Side-chain swaps in a minibinder for a BACON domain-containing protein

The target is a BACON domain-containing protein from Weeksellaceae, or possibly one domain of it: MNFTLPLIASIAILSVFSSCKEREEDPNESLSVAFTVQATPGVKIKSVVTQVGTVQSTKFNVPGTTWSSEPQIVNTSQGAVHLASTAEGTGADSRLIVRIFVNGEQKAVDTANGINLMAKTVVDFNK

The starting minibinder is: SDEEEERIFNELFSRVRRDGSDISELVKAFAKEYPHVEPLRKLAEKVESMSNEEVLEKMLEIVEKMLEEGNKGDPILEVLFIFLEMLEQ

Predicted complex (target, then binder):
């Protein structure tokens, strides 16, 4: 009599290992990411916030009306990159524009208008 | 200085995003910065008995209310609000 159950158990163990390898179908990619903030004349940029994976970078009281990051290598496994900025405008026509570039191509943008300006955008690598 | 303050906040925010166990430290730090805000002080007293999700929801509610009630231009609160929204996603 007996049993083929021990052989079935061995096959199940191999199936578990095969299942672990299937997660490799989502390969990590390395991308060049850059952030920009641009505002109309007279606007005071109060903060710029970037988030890459778990790392947040905040700058307060940014001089001038433009700011940009150096390009940085980001892995798609980090999920997303975020950019936000706050600013104080001089009137209704004041604008704040935030952009995210991936491999030199603009992938996200947001624009705010007015006196109390907050703009934020994201590139989500999971689509 | 602004630069030192930036570094301290950036380190704290990054730790909380990386490891949610530090959200109680974040709440306590902001309760010290805004000692007149009773809901924030009460949250800081209870944070050790709450889940991270409960703390995040309550903290976001408090900060949003603070911004609406006359702190709209405060860049530290604006950055905290941005951080909490990003963390909730």
């Amino acid at each position: 009599m007996n049993f083929t159950l021990p052989l079935i158990a061995s096959i199940a163990i191999l199936s578990v290992f095969s299942s672990c390898k299937e997660r490799e179908e989502d390969p990590n990619e390395s991308l060049s990411v850059a952030f920009t903030v641009q505002a109309t004349p007279g606007v005071k940029i109060k903060s710029v916030v970037t988030q890459v994976g778990t790392v947040q970078s905040t700058k307060f009281n940014v001089p001038g009306t433009t700011w940009s990051s150096e390009p940085q290598i980001v892995n798609t496994s980090q999920g997303a990159v975020h950019l936000a900025s706050t600013a104080e405008g001089t009137g209704a026509d004041s604008r704040l524009i935030v952009r995210i570039f991936v491999n030199g191509e603009q992938k996200a943008v947001d624009t705010a208008n007015g006196i109390n300006l907050m703009a934020k955008t994201v590139v989500d690598f999971n689509k | 200085s602004d630069e030192e303050e930036e570094r301290i906040f950036n380190e704290l925010f990054s730790r909380v995003r990386r490891d949610g166990s530090d959200i109680s430290e974040l709440v306590k730090a902001f309760a010290k910065e805004y000692p007149h805000v009773e809901p924030l002080r009460k949250l800081a007293e209870k944070v050790e008995s709450m889940s991270n999700e409960e703390v995040l929801e309550k903290m976001l509610e408090i900060v949003e209310k603070m911004l609406e009630e006359g702190n709209k231009g405060d860049p530290i609160l604006e950055v905290l609000f941005i951080f909490l929204e990003m963390l909730e996603q």

Every structure and binding outcome here comes from computation, not from experiment.

1. The binder's F83, in helix 5, only grazes the target's Q56. Is predicted binding gained or reduced with F83T? Neither; it is about the same. Threonine hydrogen-bonds to Q56, and the binder's G73 backbone bonds to the target's K46, but neither brings a clear benefit. The starting design remains the running best.

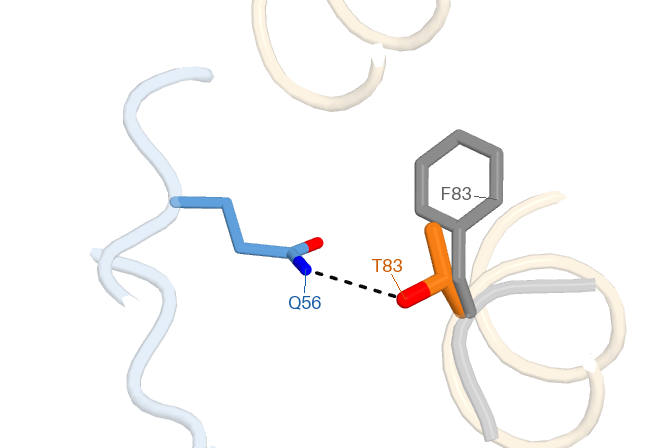
F83T beside the target's Q56, with the old binder laid onto the new pose; in close-ups the old side chain is gray, the new one orange and target residues blue. Throughout, dashed lines are the polar contacts of just the one model drawn; a bond that most other predictions lack is treated as absent in the text.

2. The binder's M86, near the end of helix 5, rests against the target's H82. What does M86W do to predicted affinity? It raises it. Tryptophan keeps H82 and also reaches the target's V49, Q51, L83 and A84, while the G73 backbone bond to K46 appears again. The broad rings probably cover a patch of strand surface that slender methionine leaves open. M86W joins the running best.

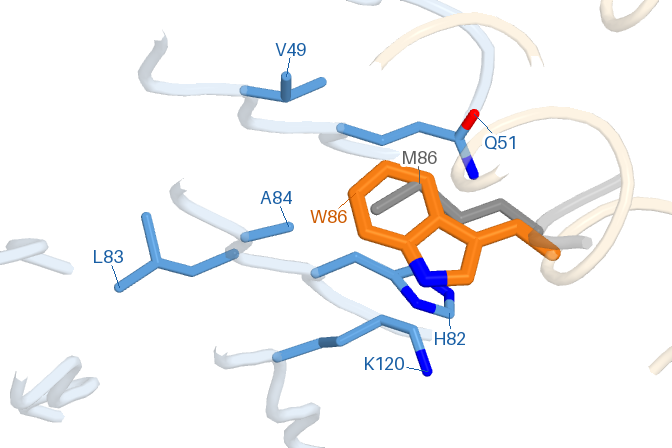
M86W with the target's V49, Q51, H82, L83, A84 and K120.

3. The binder's G20, in helix 2, has no lasting contact with the target. Could G20P weaken the interaction? Unlikely; it is predicted to strengthen it. Proline stays clear of the target too, so contacts do not explain the gain. Replacing flexible glycine with a rigid ring may steady the binder's fold. G20P is carried forward.

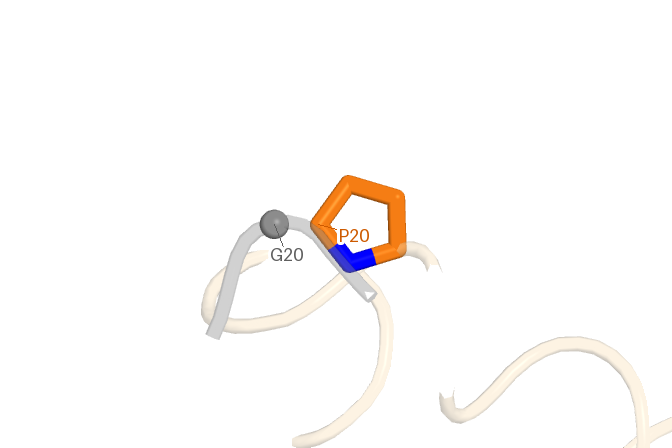
G20P, with no target residue near enough to draw.

4. The binder's E6, in helix 1, lies along the target's T58, K59 and F60 and hydrogen-bonds to the F60 backbone. In the model, does E6L tighten or loosen the complex? It loosens it. Leucine touches only F60 and cannot make that bond. The binder's D2 also loses its bond to the target's N61, and its F9 loses contact with F60. Glutamate may anchor this end of the helix, so E6 stays.

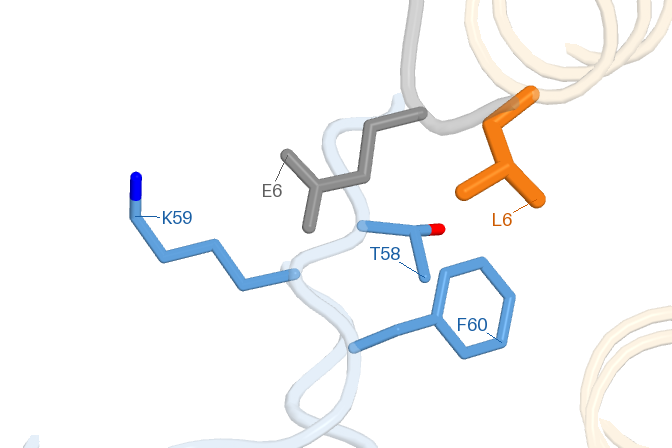
E6L with the target's T58, K59 and F60.

5. The binder's S14, in helix 1, hydrogen-bonds to the backbone of the target's Q56. Is predicted binding gained or reduced with S14N? Neither, to any clear degree. Asparagine keeps the bond and adds contact with the target's V55. Among other shifts, the binder's R17 gains a bond to Q56, while its F13 and R18 lose touch with the target. Either small polar residue seems to serve, and S14 is retained.

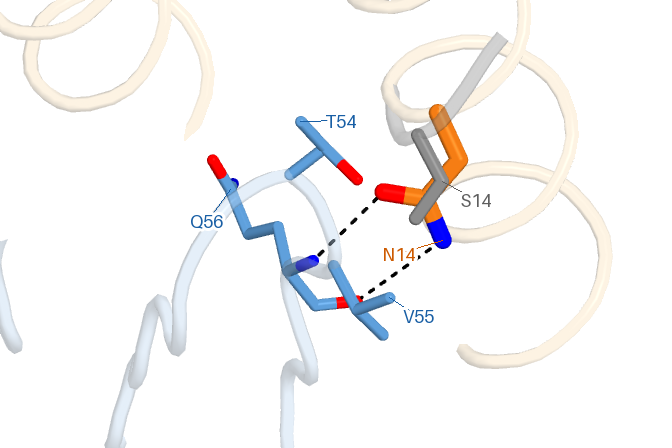
S14N with the target's T54, V55 and Q56.

6. The binder's W86 covers the target's V49, Q51, H82, L83 and A84. What does W86Y do to predicted affinity? It lowers it sharply. The model finds no reliable placement for the binder, so new contacts cannot be read. An aromatic ring alone is apparently not enough: tyrosine is narrower and would bring a hydroxyl into a partly nonpolar patch. W86 stays.

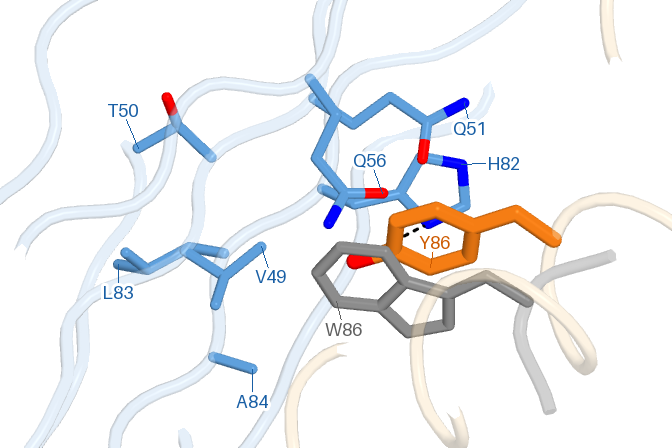
W86Y with the target's V49, T50, Q51, Q56, H82, L83 and A84.

7. Could W86M, which returns methionine to that same patch with P20 now in place, weaken the interaction? Yes, the predicted loss is large. Methionine reaches only the target's H82. The binder's G73 and E78 lose their links to the target's K46 and M118, although its K72 picks up N116 and its I82 picks up V49. This supports the idea that tryptophan's breadth matters, and the swap is dropped.

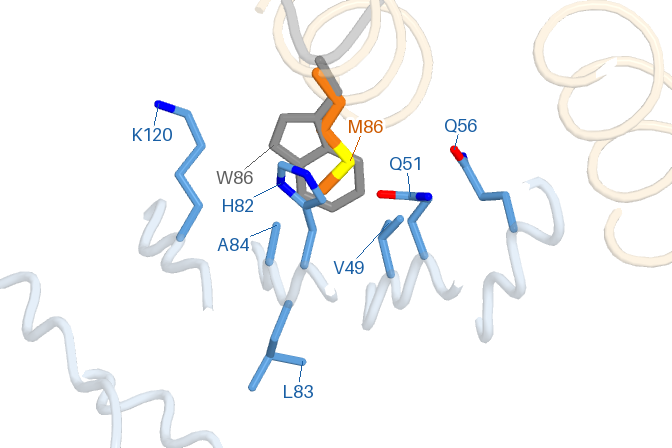
W86M with the target's V49, Q51, Q56, H82, L83, A84 and K120.

8. The binder's P75, at the start of helix 5, sits against the target's F60. In the model, does P75H tighten or loosen the complex? It loosens it greatly, leaving no dependable bound arrangement. Proline suits the beginning of a helix and offers a compact nonpolar face to an aromatic ring. The larger, more polar histidine may fill neither role. P75 is kept.

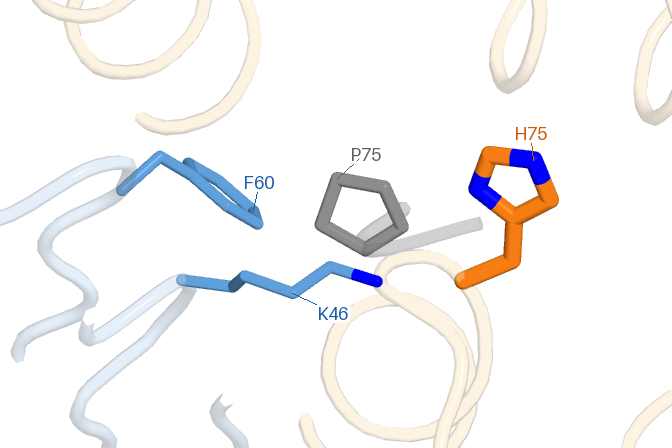
P75H with the target's K46 and F60.

9. The binder's I82, in helix 5, nestles against the target's A84 and M118. Is predicted binding gained or reduced with I82A? Greatly reduced, and the binder's position becomes uncertain. Alanine favors helices, but its lone methyl group probably leaves a gap where isoleucine meets these nonpolar side chains. The running best keeps I82.

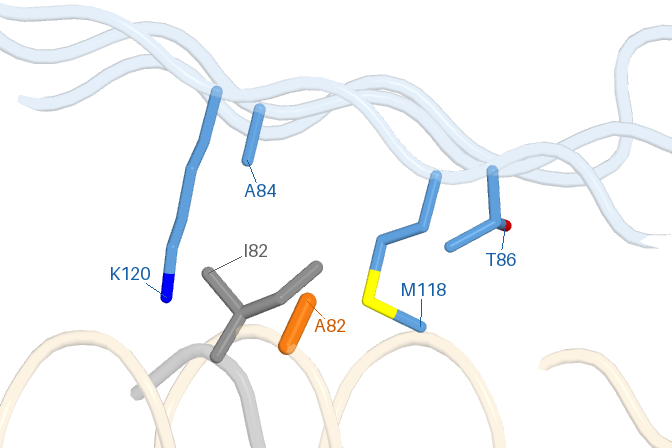
I82A with the target's A84, T86, M118 and K120.

10. The binder's N10, in helix 1, touches the target's S57 and T58 and hydrogen-bonds to both the backbone and side chain of T58. What does N10K do to predicted affinity? It lowers it steeply, and no trustworthy complex emerges. Lysine is probably too long for this close approach, and its tip cannot accept hydrogen bonds as asparagine's can. N10 stays.

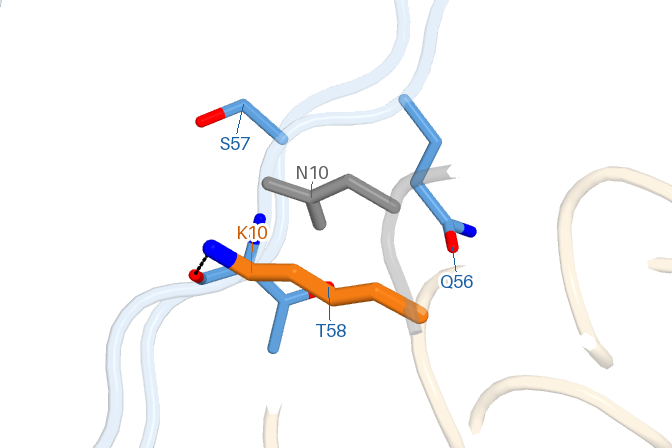
N10K with the target's Q56, S57 and T58.

11. Back at the binder's E6, which runs along the target's T58 to F60 and bonds to the F60 backbone, could E6W weaken the interaction? Yes, the model says it likely does. Like leucine, tryptophan touches only F60, and the binder's D2 and F9 again lose their contacts, though its K72 gains the target's N116. Both results suggest that nonpolar bulk cannot replace glutamate's hydrogen bond. The swap is set aside.

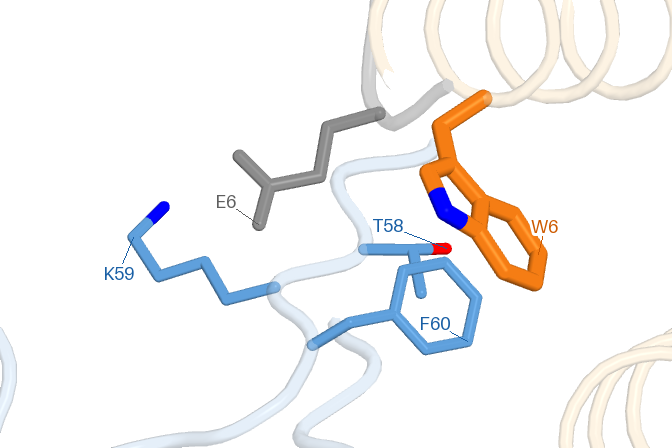
E6W with the target's T58, K59 and F60.

12. The binder's R17, in helix 1, leans on the target's Q51 and T54. In the model, does R17L tighten or loosen the complex? It tightens it. Leucine touches the same residues, perhaps covering them with less flexibility and no charge to shield from water. The binder's K72 also meets the target's N116, but it does so in weaker variants too, making that an unlikely explanation. R17L enters the running best.

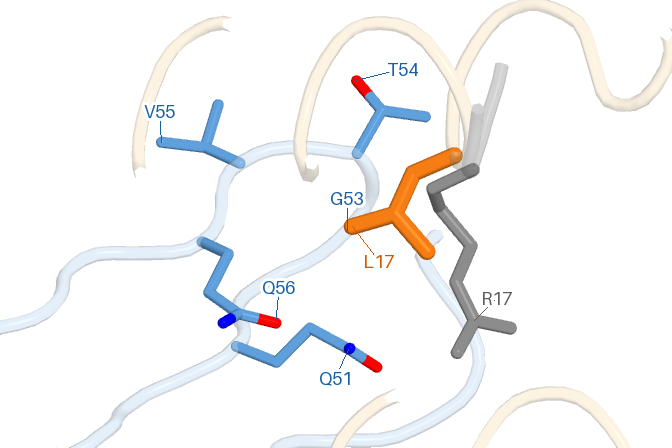
R17L with the target's Q51, G53, T54, V55 and Q56.

13. The binder's N10 still touches the target's S57 and hydrogen-bonds to T58. Is predicted binding gained or reduced with N10D? Neither; it is essentially unchanged. Aspartate preserves the bonds to T58 and lies along the target's Q56, S57 and T58. Taken with the lysine result, this suggests the site needs a short hydrogen-bond acceptor, neutral or acidic. N10 is retained.

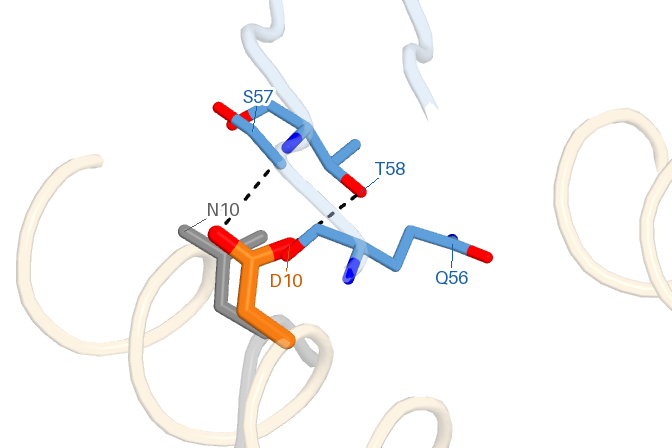
N10D with the target's Q56, S57 and T58.

14. The binder's P39, in helix 3, makes no persistent contact with the target. What does P39G do to predicted affinity? Nothing meaningful. Glycine stays off the interface as well, and the fold seems to tolerate more flexibility here. The running best is unchanged.

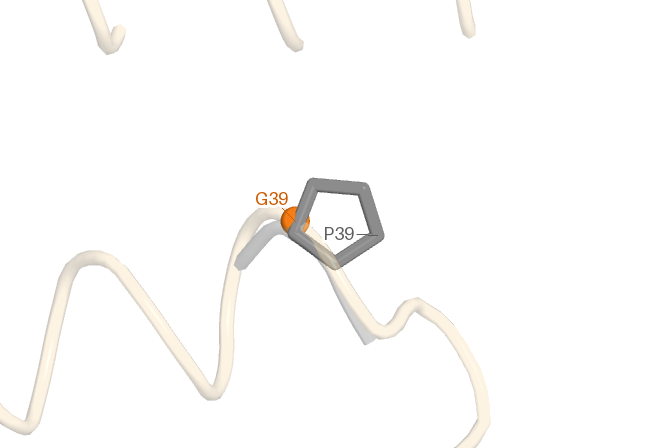
P39G, with no target residue within drawing range.

15. The binder's I76, in helix 5, touches the target's F60. Could I76V weaken the interaction? Unlikely; predicted binding stays similar. Valine still reaches F60, so a slightly smaller branched side chain appears sufficient. The binder's K72 loses the target's N116 at no evident cost. I76 remains.

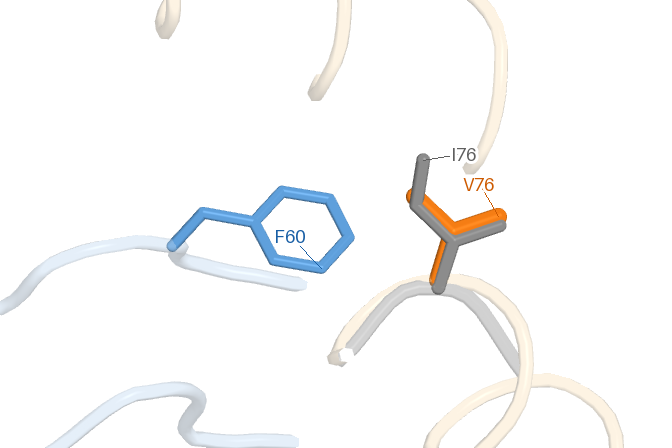
I76V with the target's F60.

16. The binder's L17 rests on the target's Q51 and T54. In the model, does L17E tighten or loosen the complex? It loosens it severely, with no convincing placement of the binder. Glutamate may hold a charge against a surface with no opposite charge to pair with it, whereas arginine's longer chain could make contact and keep its tip in water. L17 is kept.

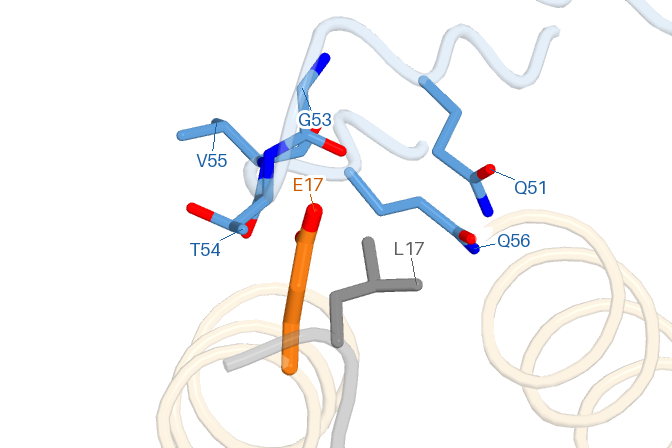
L17E laid onto the earlier design's pose, with the target's Q51, G53, T54, V55 and Q56.

17. The binder's A29, in helix 2, has no regular contact with the target. Is predicted binding gained or reduced with A29Y? Neither; it holds about level. Tyrosine finds no target partner, and the binder's K72 slips off the target's N116. Extra bulk here seems to offer nothing, so A29 stays.

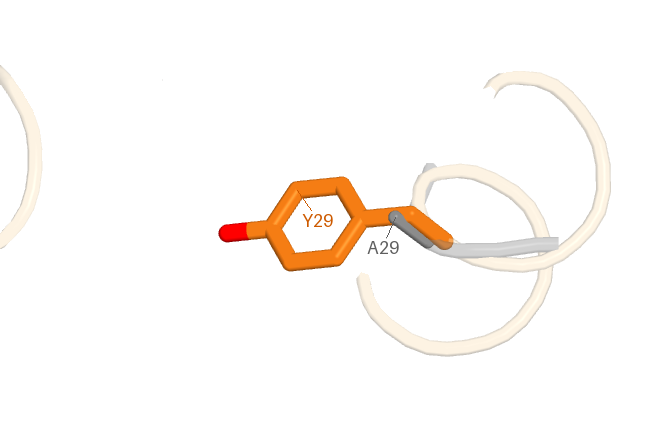
A29Y, with no target residue close enough to show.

18. The binder's P75 still abuts the target's F60. What does P75I do to predicted affinity? It lowers it drastically, and the model cannot settle on a bound arrangement. Since nonpolar isoleucine fares as poorly as histidine, proline's compact shape or backbone constraint probably matters more than hydrophobicity alone. The swap is discarded.

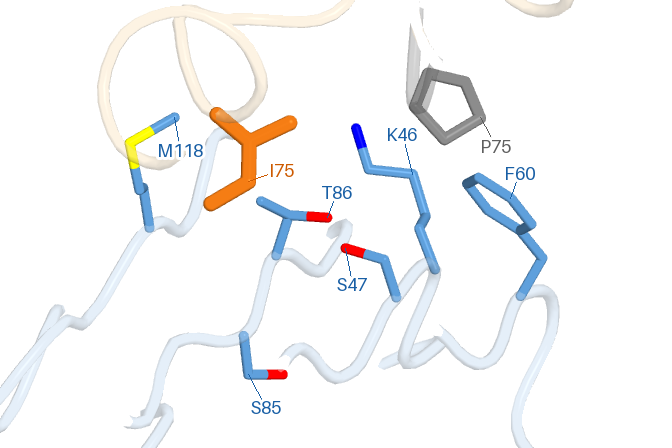
P75I laid onto the earlier design's pose, with the target's K46, S47, F60, S85, T86 and M118.

19. The binder's E85, in helix 5, forms a salt bridge with the target's K120. Could E85P weaken the interaction? Yes, and heavily so in the model. Proline makes no lasting target contact, and the binder's F81 and K72 lose the target's M118 and N116. The binder's F83 and Q89 reach the target's Q56 and H82 without making up the loss. Both the missing charge pair and proline's tendency to distort a helix may contribute; this step cannot separate them. E85 stays.

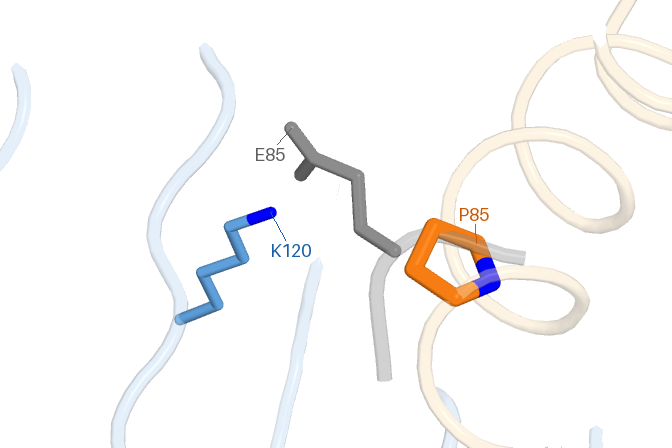
E85P with the target's K120.

The best design overall carries R17L+G20P+M86W and is predicted to bind far better than the start, with a confidently modelled interface: SDEEEERIFNELFSRVLRDPSDISELVKAFAKEYPHVEPLRKLAEKVESMSNEEVLEKMLEIVEKMLEEGNKGDPILEVLFIFLEWLEQ

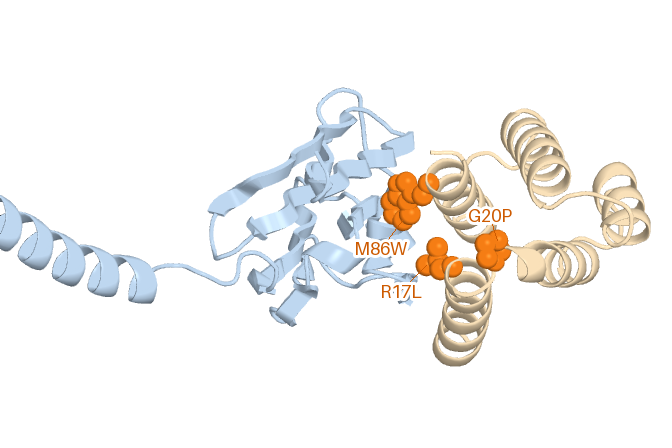
The final complex, with the target pale blue, the binder pale orange and the side chains that differ from the start as orange spheres.

What does this target want from a binder? The predictions favor two helices laid against its strands, one mainly covering nonpolar side chains and the other supplying hydrogen bonds. On the binder's helix 5, they favor tryptophan at 86 over the target's V49, Q51, H82, L83 and A84, a sizeable nonpolar residue at 82 against A84 and M118, and proline at 75 against F60. Isoleucine or valine serves at 76. The binder's E78 and E85 pair with the target's K46 and K120, though neither charge is tested in isolation.

On helix 1, the predictions favor glutamate at 6 for the target's F60 backbone, asparagine or aspartate at 10 for T58, serine or asparagine at 14 for the Q56 backbone, and leucine at 17 against Q51 and T54. Away from the interface, they favor proline at 20.

They disfavor trading the hydrogen bond at binder position 6 for nonpolar bulk, lysine at 10, glutamate at 17, larger side chains at 75, alanine at 82, proline at 85, and anything tried in place of tryptophan at 86.